The target is a CHRD domain-containing protein.

Target sequence: MTHIRKAAAAAALTALALVAGCANTPLDPNVAAMRASLSGMSEVPQVATQGMGEAEVWLNKQTNVLKWKVTYSGLSGPATMGHFHGPAVAGVNAGVVVPFQNPVTSPIEGQTTITAAQAKELTSGLWYINIHTAANRGGEIRGQVLPR

Starting binder sequence: MDFRVVYFDYDPEEGYRVRIISDEKLSEEEIKALVKEKLKELKELGIENVGVVYISDENIAFYDPESGYIYFLDENGNFVERDLNA

Every structure and ranking here is a computer prediction, not a laboratory measurement.

What happens when N59R puts an arginine into a loop of the starting binder?

Result: The candidate ranks lower, so the starting design remains the incumbent, the best design so far. Binder N59 only grazes target K120, and with arginine the binder cannot be placed reliably. A positive charge near that lysine may be unfavorable, though this is an inference.

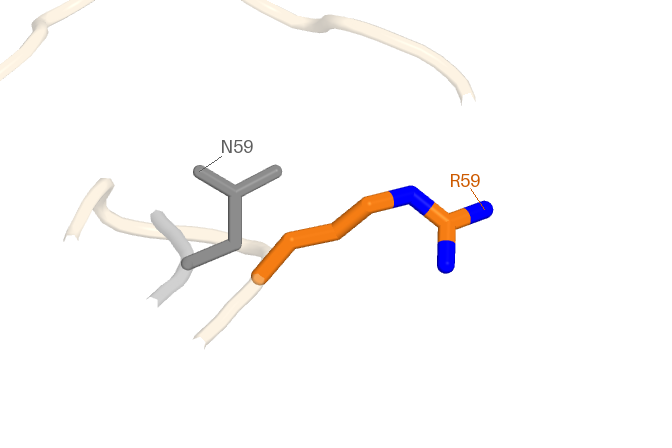
N59R, with no target residue near enough to draw; close-ups show the old side chain in gray, the new one in orange and target residues in blue. Dashes in these pictures mark polar contacts in a single prediction; the discussion ignores those that don't recur across predictions.

How does the binder fare with D57L/D64T, which replaces one aspartate in a loop and another on strand 4?

Result: It ranks far lower than the incumbent. Binder D57 lightly touches target K120 and binder D64 rests against target V92, but the candidate has no dependable pose. Removing two negative charges, one near a lysine, could matter, although the effects of the two replacements cannot be separated.

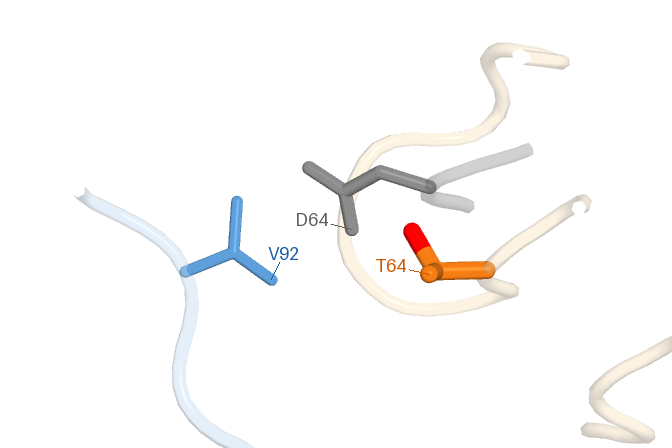
The binder's D64T replacement, shown with target V92.

What does F62D, an aspartate in place of an aromatic ring on binder strand 4, do to the ranking?

Result: The ranking drops sharply. In the incumbent, F62 lies against a largely nonpolar patch formed by target loop residues P87, A88, V89, V92 and L126. Aspartate is short, charged and costly to remove from water, which probably explains why no convincing complex is predicted.

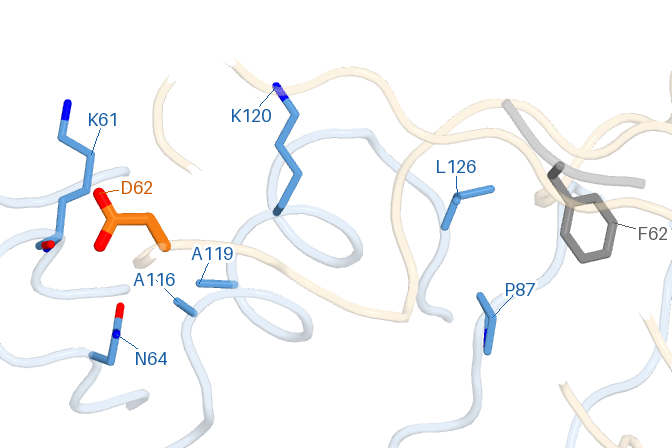
F62D laid onto the incumbent's pose, with target residues including P87, A119, K120 and L126.

How does an aspartate fare on binder strand 3, as I55D?

Result: This candidate also ranks far lower. Binder I55 sits against A117 and K120 on a target helix, whereas the aspartate's placement is uncertain. An acid could in principle pair with the lysine, but the outcome suggests that the site favors nonpolar contact with the alanine and the lysine's hydrocarbon stem.

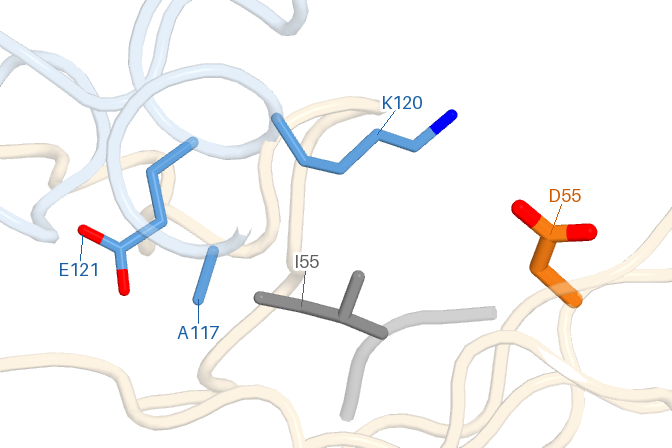
I55D overlaid on the incumbent's pose, beside target A117, K120 and E121.

What if I60N exchanges an isoleucine on binder strand 4 for a polar residue of similar size?

Result: The design falls far below the incumbent. Binder I60 nestles among target K120, S124 and L126, where the helix gives way to a loop. No reliable pose emerges with asparagine, whose amide needs hydrogen-bond partners and is likely a poor substitute for this hydrophobic packing.

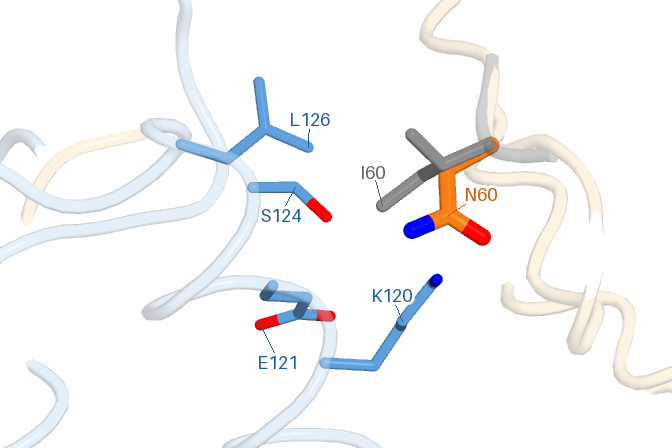
I60N placed on the incumbent's pose, with target K120, E121, S124 and L126.

Where does V53I, which adds a single carbon on binder strand 3, place the design?

Result: It ranks far lower. Binder V53 meets the ring of target P87, and the isoleucine version cannot be positioned with confidence. Both side chains are nonpolar and branched, so size is the likelier cause: there may be no room for anything larger than valine.

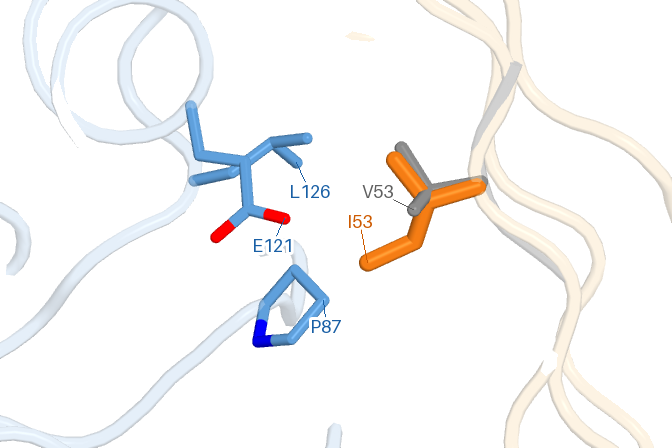
V53I laid onto the incumbent's pose, near target P87, E121 and L126.

What follows when E14T shortens a side chain on binder strand 2 and removes its charge?

Result: A much lower rank follows. Binder E14 lies along target loop residues N93 and A94, while the threonine candidate has no well-defined pose. Threonine may be too short to reach that loop, although the lost charge could also contribute.

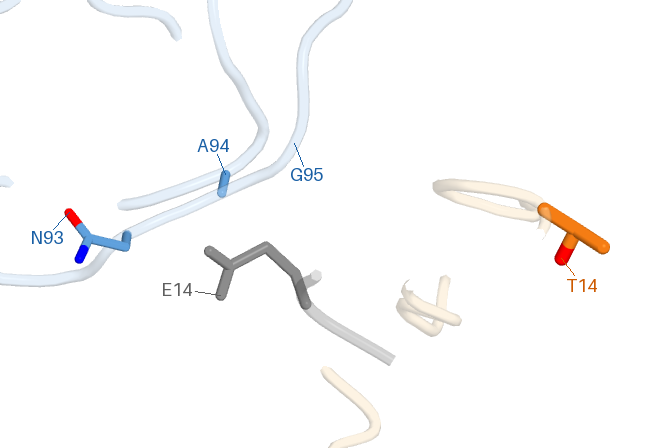
E14T superimposed on the incumbent's pose, with target N93, A94 and G95.

How does F79N, a small amide in place of a ring on binder strand 6, compare with the incumbent?

Result: It comes out far lower. Binder F79 covers target V89 and L126, two residues that binder F62 also touches. The prediction for asparagine is too uncertain to show contacts, but a small polar group would presumably leave part of this hydrophobic patch uncovered.

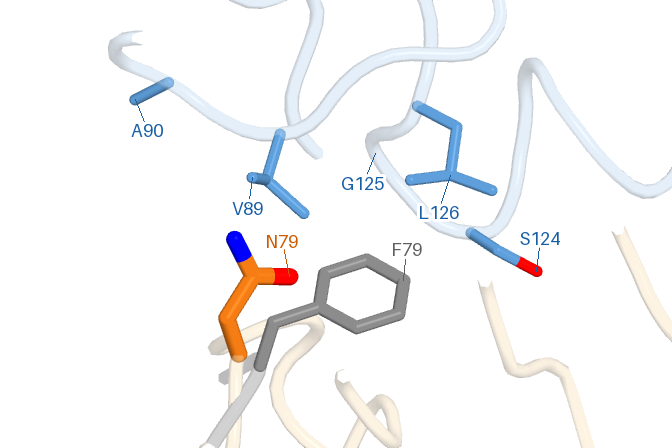
F79N on the incumbent's pose, with target V89, A90, S124, G125 and L126.

What does a histidine do on binder strand 3, as I55H?

Result: The candidate ranks lower, though the drop is smaller than with aspartate. No trustworthy pose shows whether histidine keeps the isoleucine's contacts with target A117 and K120. Its flat, polar ring may fit the helix less well than an aliphatic side chain, while being easier to bury than a carboxylate.

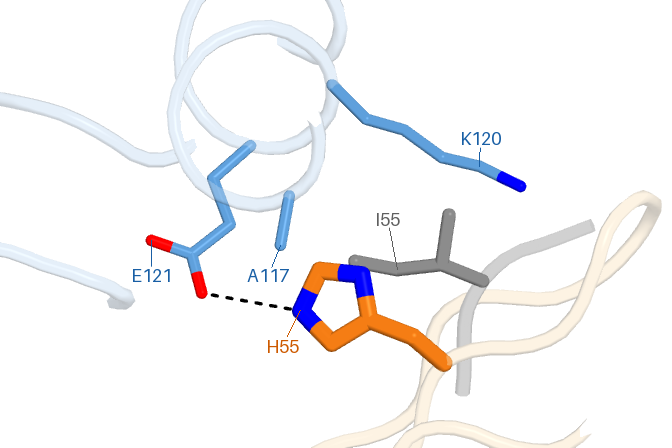
The binder's I55H replacement, with target A117, K120 and E121.

What is the effect of R4E, a charge reversal on binder strand 1?

Result: The candidate ranks far higher and becomes the incumbent, so R4E is carried forward. Neither the arginine nor the glutamate makes a consistent contact with the target, and the contacts therefore do not explain the gain. A change in overall charge or in the binder's own fold is possible.

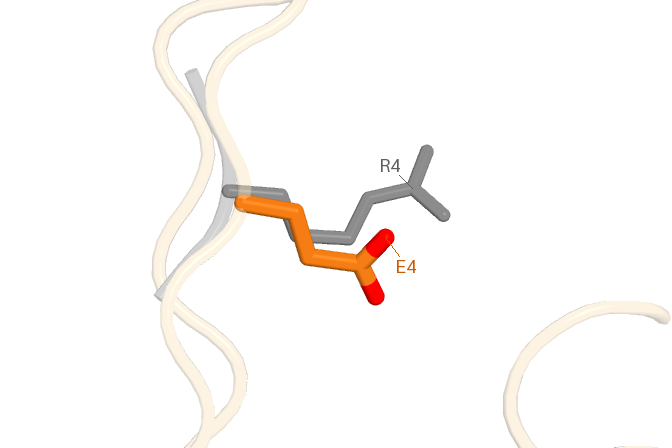
R4E, with the earlier binder laid onto the new pose and no target residue close enough to draw.

How does F8D, another acidic replacement on binder strand 1, fare on top of R4E?

Result: It ranks lower and is not kept. Binder position 8 has no lasting contact with the target as either phenylalanine or aspartate. The cause may lie within the binder, since aspartate generally suits a beta strand poorly.

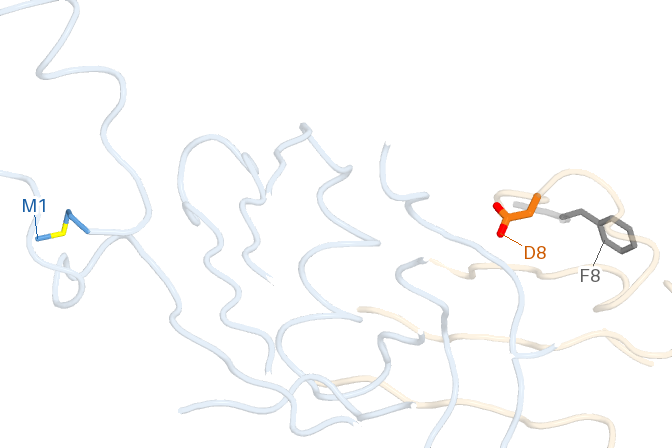
The binder's F8D replacement, shown with target M1.

What happens when E58V puts a nonpolar side chain into a binder loop?

Result: The design ranks far below the incumbent. Binder E58 has no regular partner on the target, yet with valine the complex is no longer predicted with confidence. Direct contacts offer no explanation, but the loop's shape or the binder's negative charge may be involved.

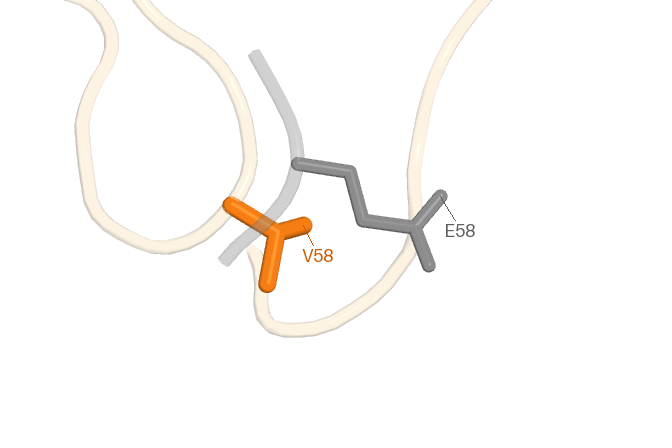
E58V laid onto the incumbent's pose, with no target residue within drawing distance.

Where does F8W/F62I land, with a larger ring on binder strand 1 and an aliphatic residue on strand 4?

Result: The pair lands far lower. In the incumbent, F8 does not steadily engage the target, while F62 spans target P87, A88, V89, V92 and L126. The candidate's pose is unresolved. Isoleucine may lack the breadth to cover that patch, but the tryptophan could share the blame.

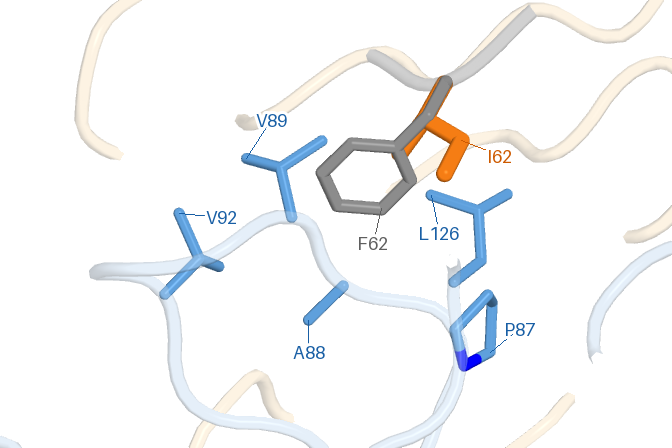
F62I overlaid on the incumbent's pose, with target P87, A88, V89, V92 and L126.

What does M1Q change at the binder's amino terminus?

Result: It ranks higher, and the incumbent now carries M1Q/R4E. Neither methionine nor glutamine holds a stable contact with the target. The predicted pose shifts, but no interaction at this position accounts for the improvement.

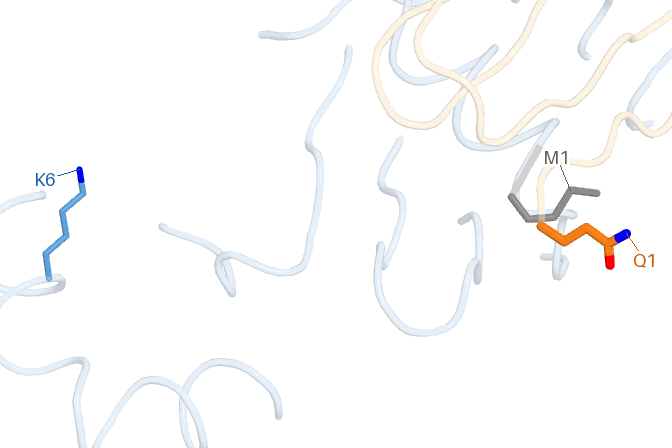
The binder's M1Q replacement, shown with target K6.

How does F79N on binder strand 6 fare now that M1Q/R4E is in place?

Result: Once again it ranks far lower. In this incumbent, F79 touches target S124 as well as V89 and L126, and asparagine again leaves the binder without a credible placement. The same outcome in two backgrounds strengthens the inference that the ring's packing matters.

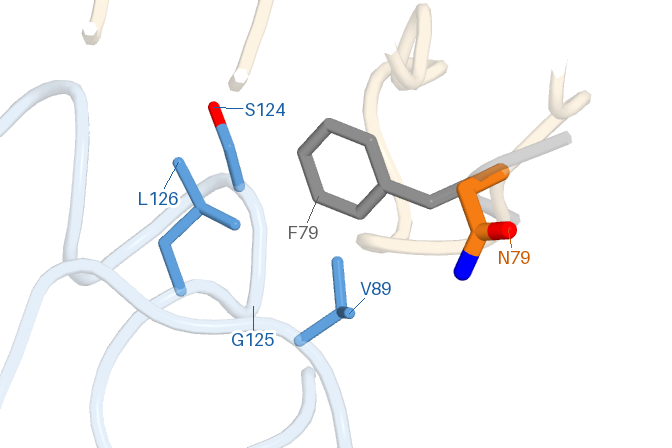
F79N placed on the incumbent's pose, beside target V89, S124, G125 and L126.

What comes of V6E/G51K, which adds an acid to binder strand 1 and a base to strand 3?

Result: The candidate ranks higher, and both replacements join the incumbent. Neither original residue has a steady contact with the target. Now binder E6 brushes target A117, and binder K51 forms a hydrogen bond to the backbone of target N93, a role that suits lysine's long reach and terminal amino group.

The pose shifts too. Binder R17 gives up its packing against target P87 and its hydrogen bonds to the backbone of target P87 and N93. It gains bonds to the backbone of target G86 and G95 and settles against G95. The improvement could come from either replacement or from the rearrangement that accompanies them.

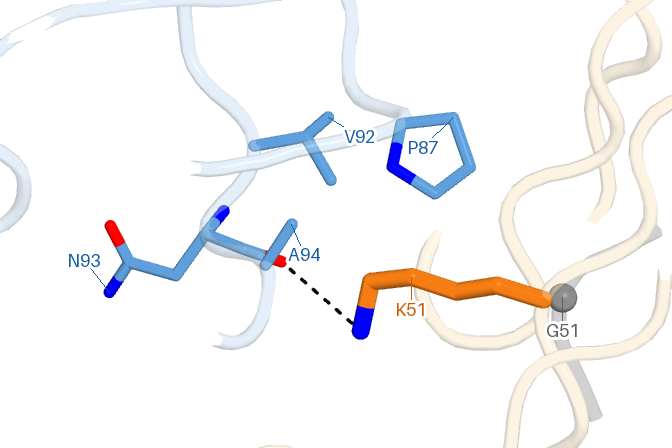
The binder's G51K replacement, with target P87, V92, N93 and A94.

How does the design respond to K51M/I55V, two replacements on binder strand 3?

Result: It ranks lower, so the incumbent keeps K51 and I55. Methionine cannot donate the lysine's hydrogen bond to target N93 and only skims target P87, V92 and N93. The smaller valine still meets target A117 and K120.

Elsewhere, binder F8 gains contact with target P87, binder I21 reaches target A117, and the backbone of binder D57 hydrogen-bonds to target K120. Meanwhile, binder D11 and E14 lose touch with target G95. A looser hold on the target loop around N93 and G95 is a plausible cause, though neither replacement is tested alone.

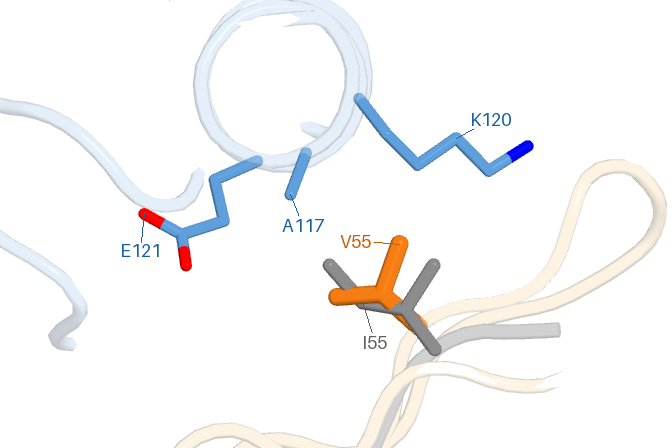
The binder's I55V replacement, with target A117, K120 and E121.

What if F79T places a threonine on binder strand 6?

Result: The rank is far lower. The incumbent's phenylalanine lies across target V89, S124 and L126, while the candidate yields no clear arrangement of the two proteins. Threonine is generally comfortable in strands, so its failure alongside asparagine points to the loss of a large nonpolar surface.

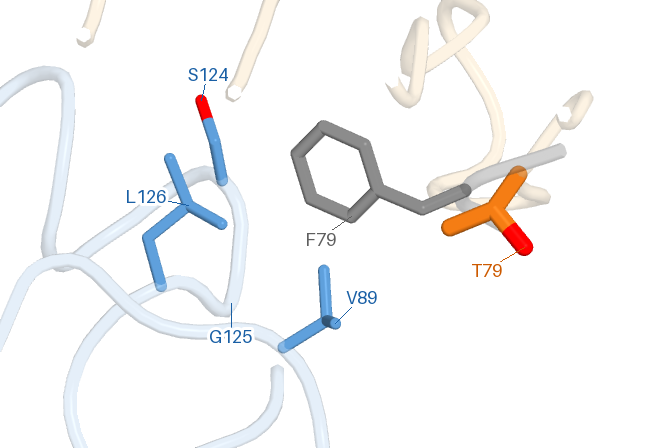
F79T superimposed on the incumbent's pose, with target V89, S124, G125 and L126.

How does F62Y/F79Y compare, adding a hydroxyl to the rings on binder strands 4 and 6?

Result: It ranks far lower than the incumbent. The two phenylalanines share target V89 and L126, with binder F62 also reaching target P87, A88 and V92, and binder F79 reaching target S124. With tyrosines, the pose is uncertain. A hydroxyl may crowd this patch or be buried without a partner, but either position, or both, could be responsible.

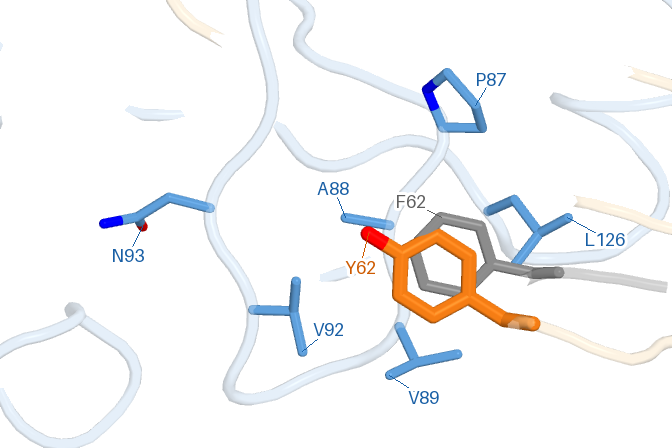
The binder's F62Y replacement, with target P87, A88, V89, V92, N93 and L126.

The best design overall carries M1Q/R4E/V6E/G51K. It ranks far higher than the start, and its interface is predicted with confidence.

Final binder sequence: QDFEVEYFDYDPEEGYRVRIISDEKLSEEEIKALVKEKLKELKELGIENVKVVYISDENIAFYDPESGYIYFLDENGNFVERDLNA

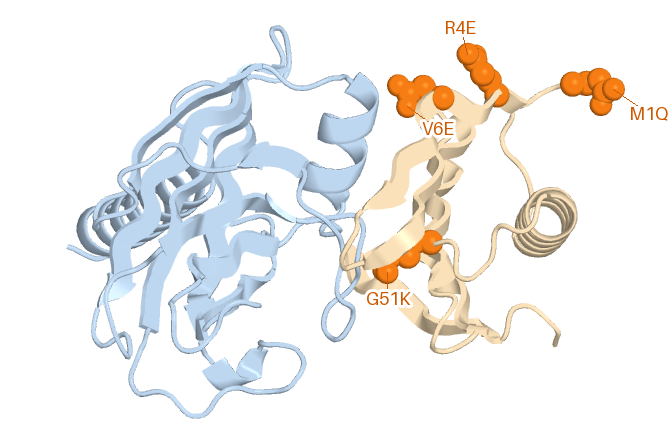
The whole final complex, with the target in pale blue, the binder in pale orange and the side chains that differ from the start as orange spheres.

Against this target, the predictions favor a closely fitted hydrophobic center. Phenylalanines at binder positions 62 and 79 cover the patch around target V89 and L126, isoleucines at binder positions 55 and 60 lie along the target helix around K120, and a compact valine at binder position 53 meets target P87. Binder D64 and Y71 border this center, against target V92 and V89 respectively.

Around it, the predictions favor long polar side chains. Binder E14 follows the target loop from N93 to G95, binder K51 hydrogen-bonds to the backbone of target N93, and binder R17 does the same with target G86, G95 and V96. Binder R19 forms a salt bridge with target E121. Neither arginine is varied, so their roles rest on the modelled structure alone. Away from the contacts, the rankings also prefer binder Q1, E4, F8 and E58, for reasons that remain unclear.

The predictions argue against polar or charged residues in the hydrophobic center, extra bulk at binder position 53, threonine at 14, arginine at 59, and tyrosines at both 62 and 79. They favor keeping the nonpolar center intact while polar side chains at its edge reach the target's loop backbone.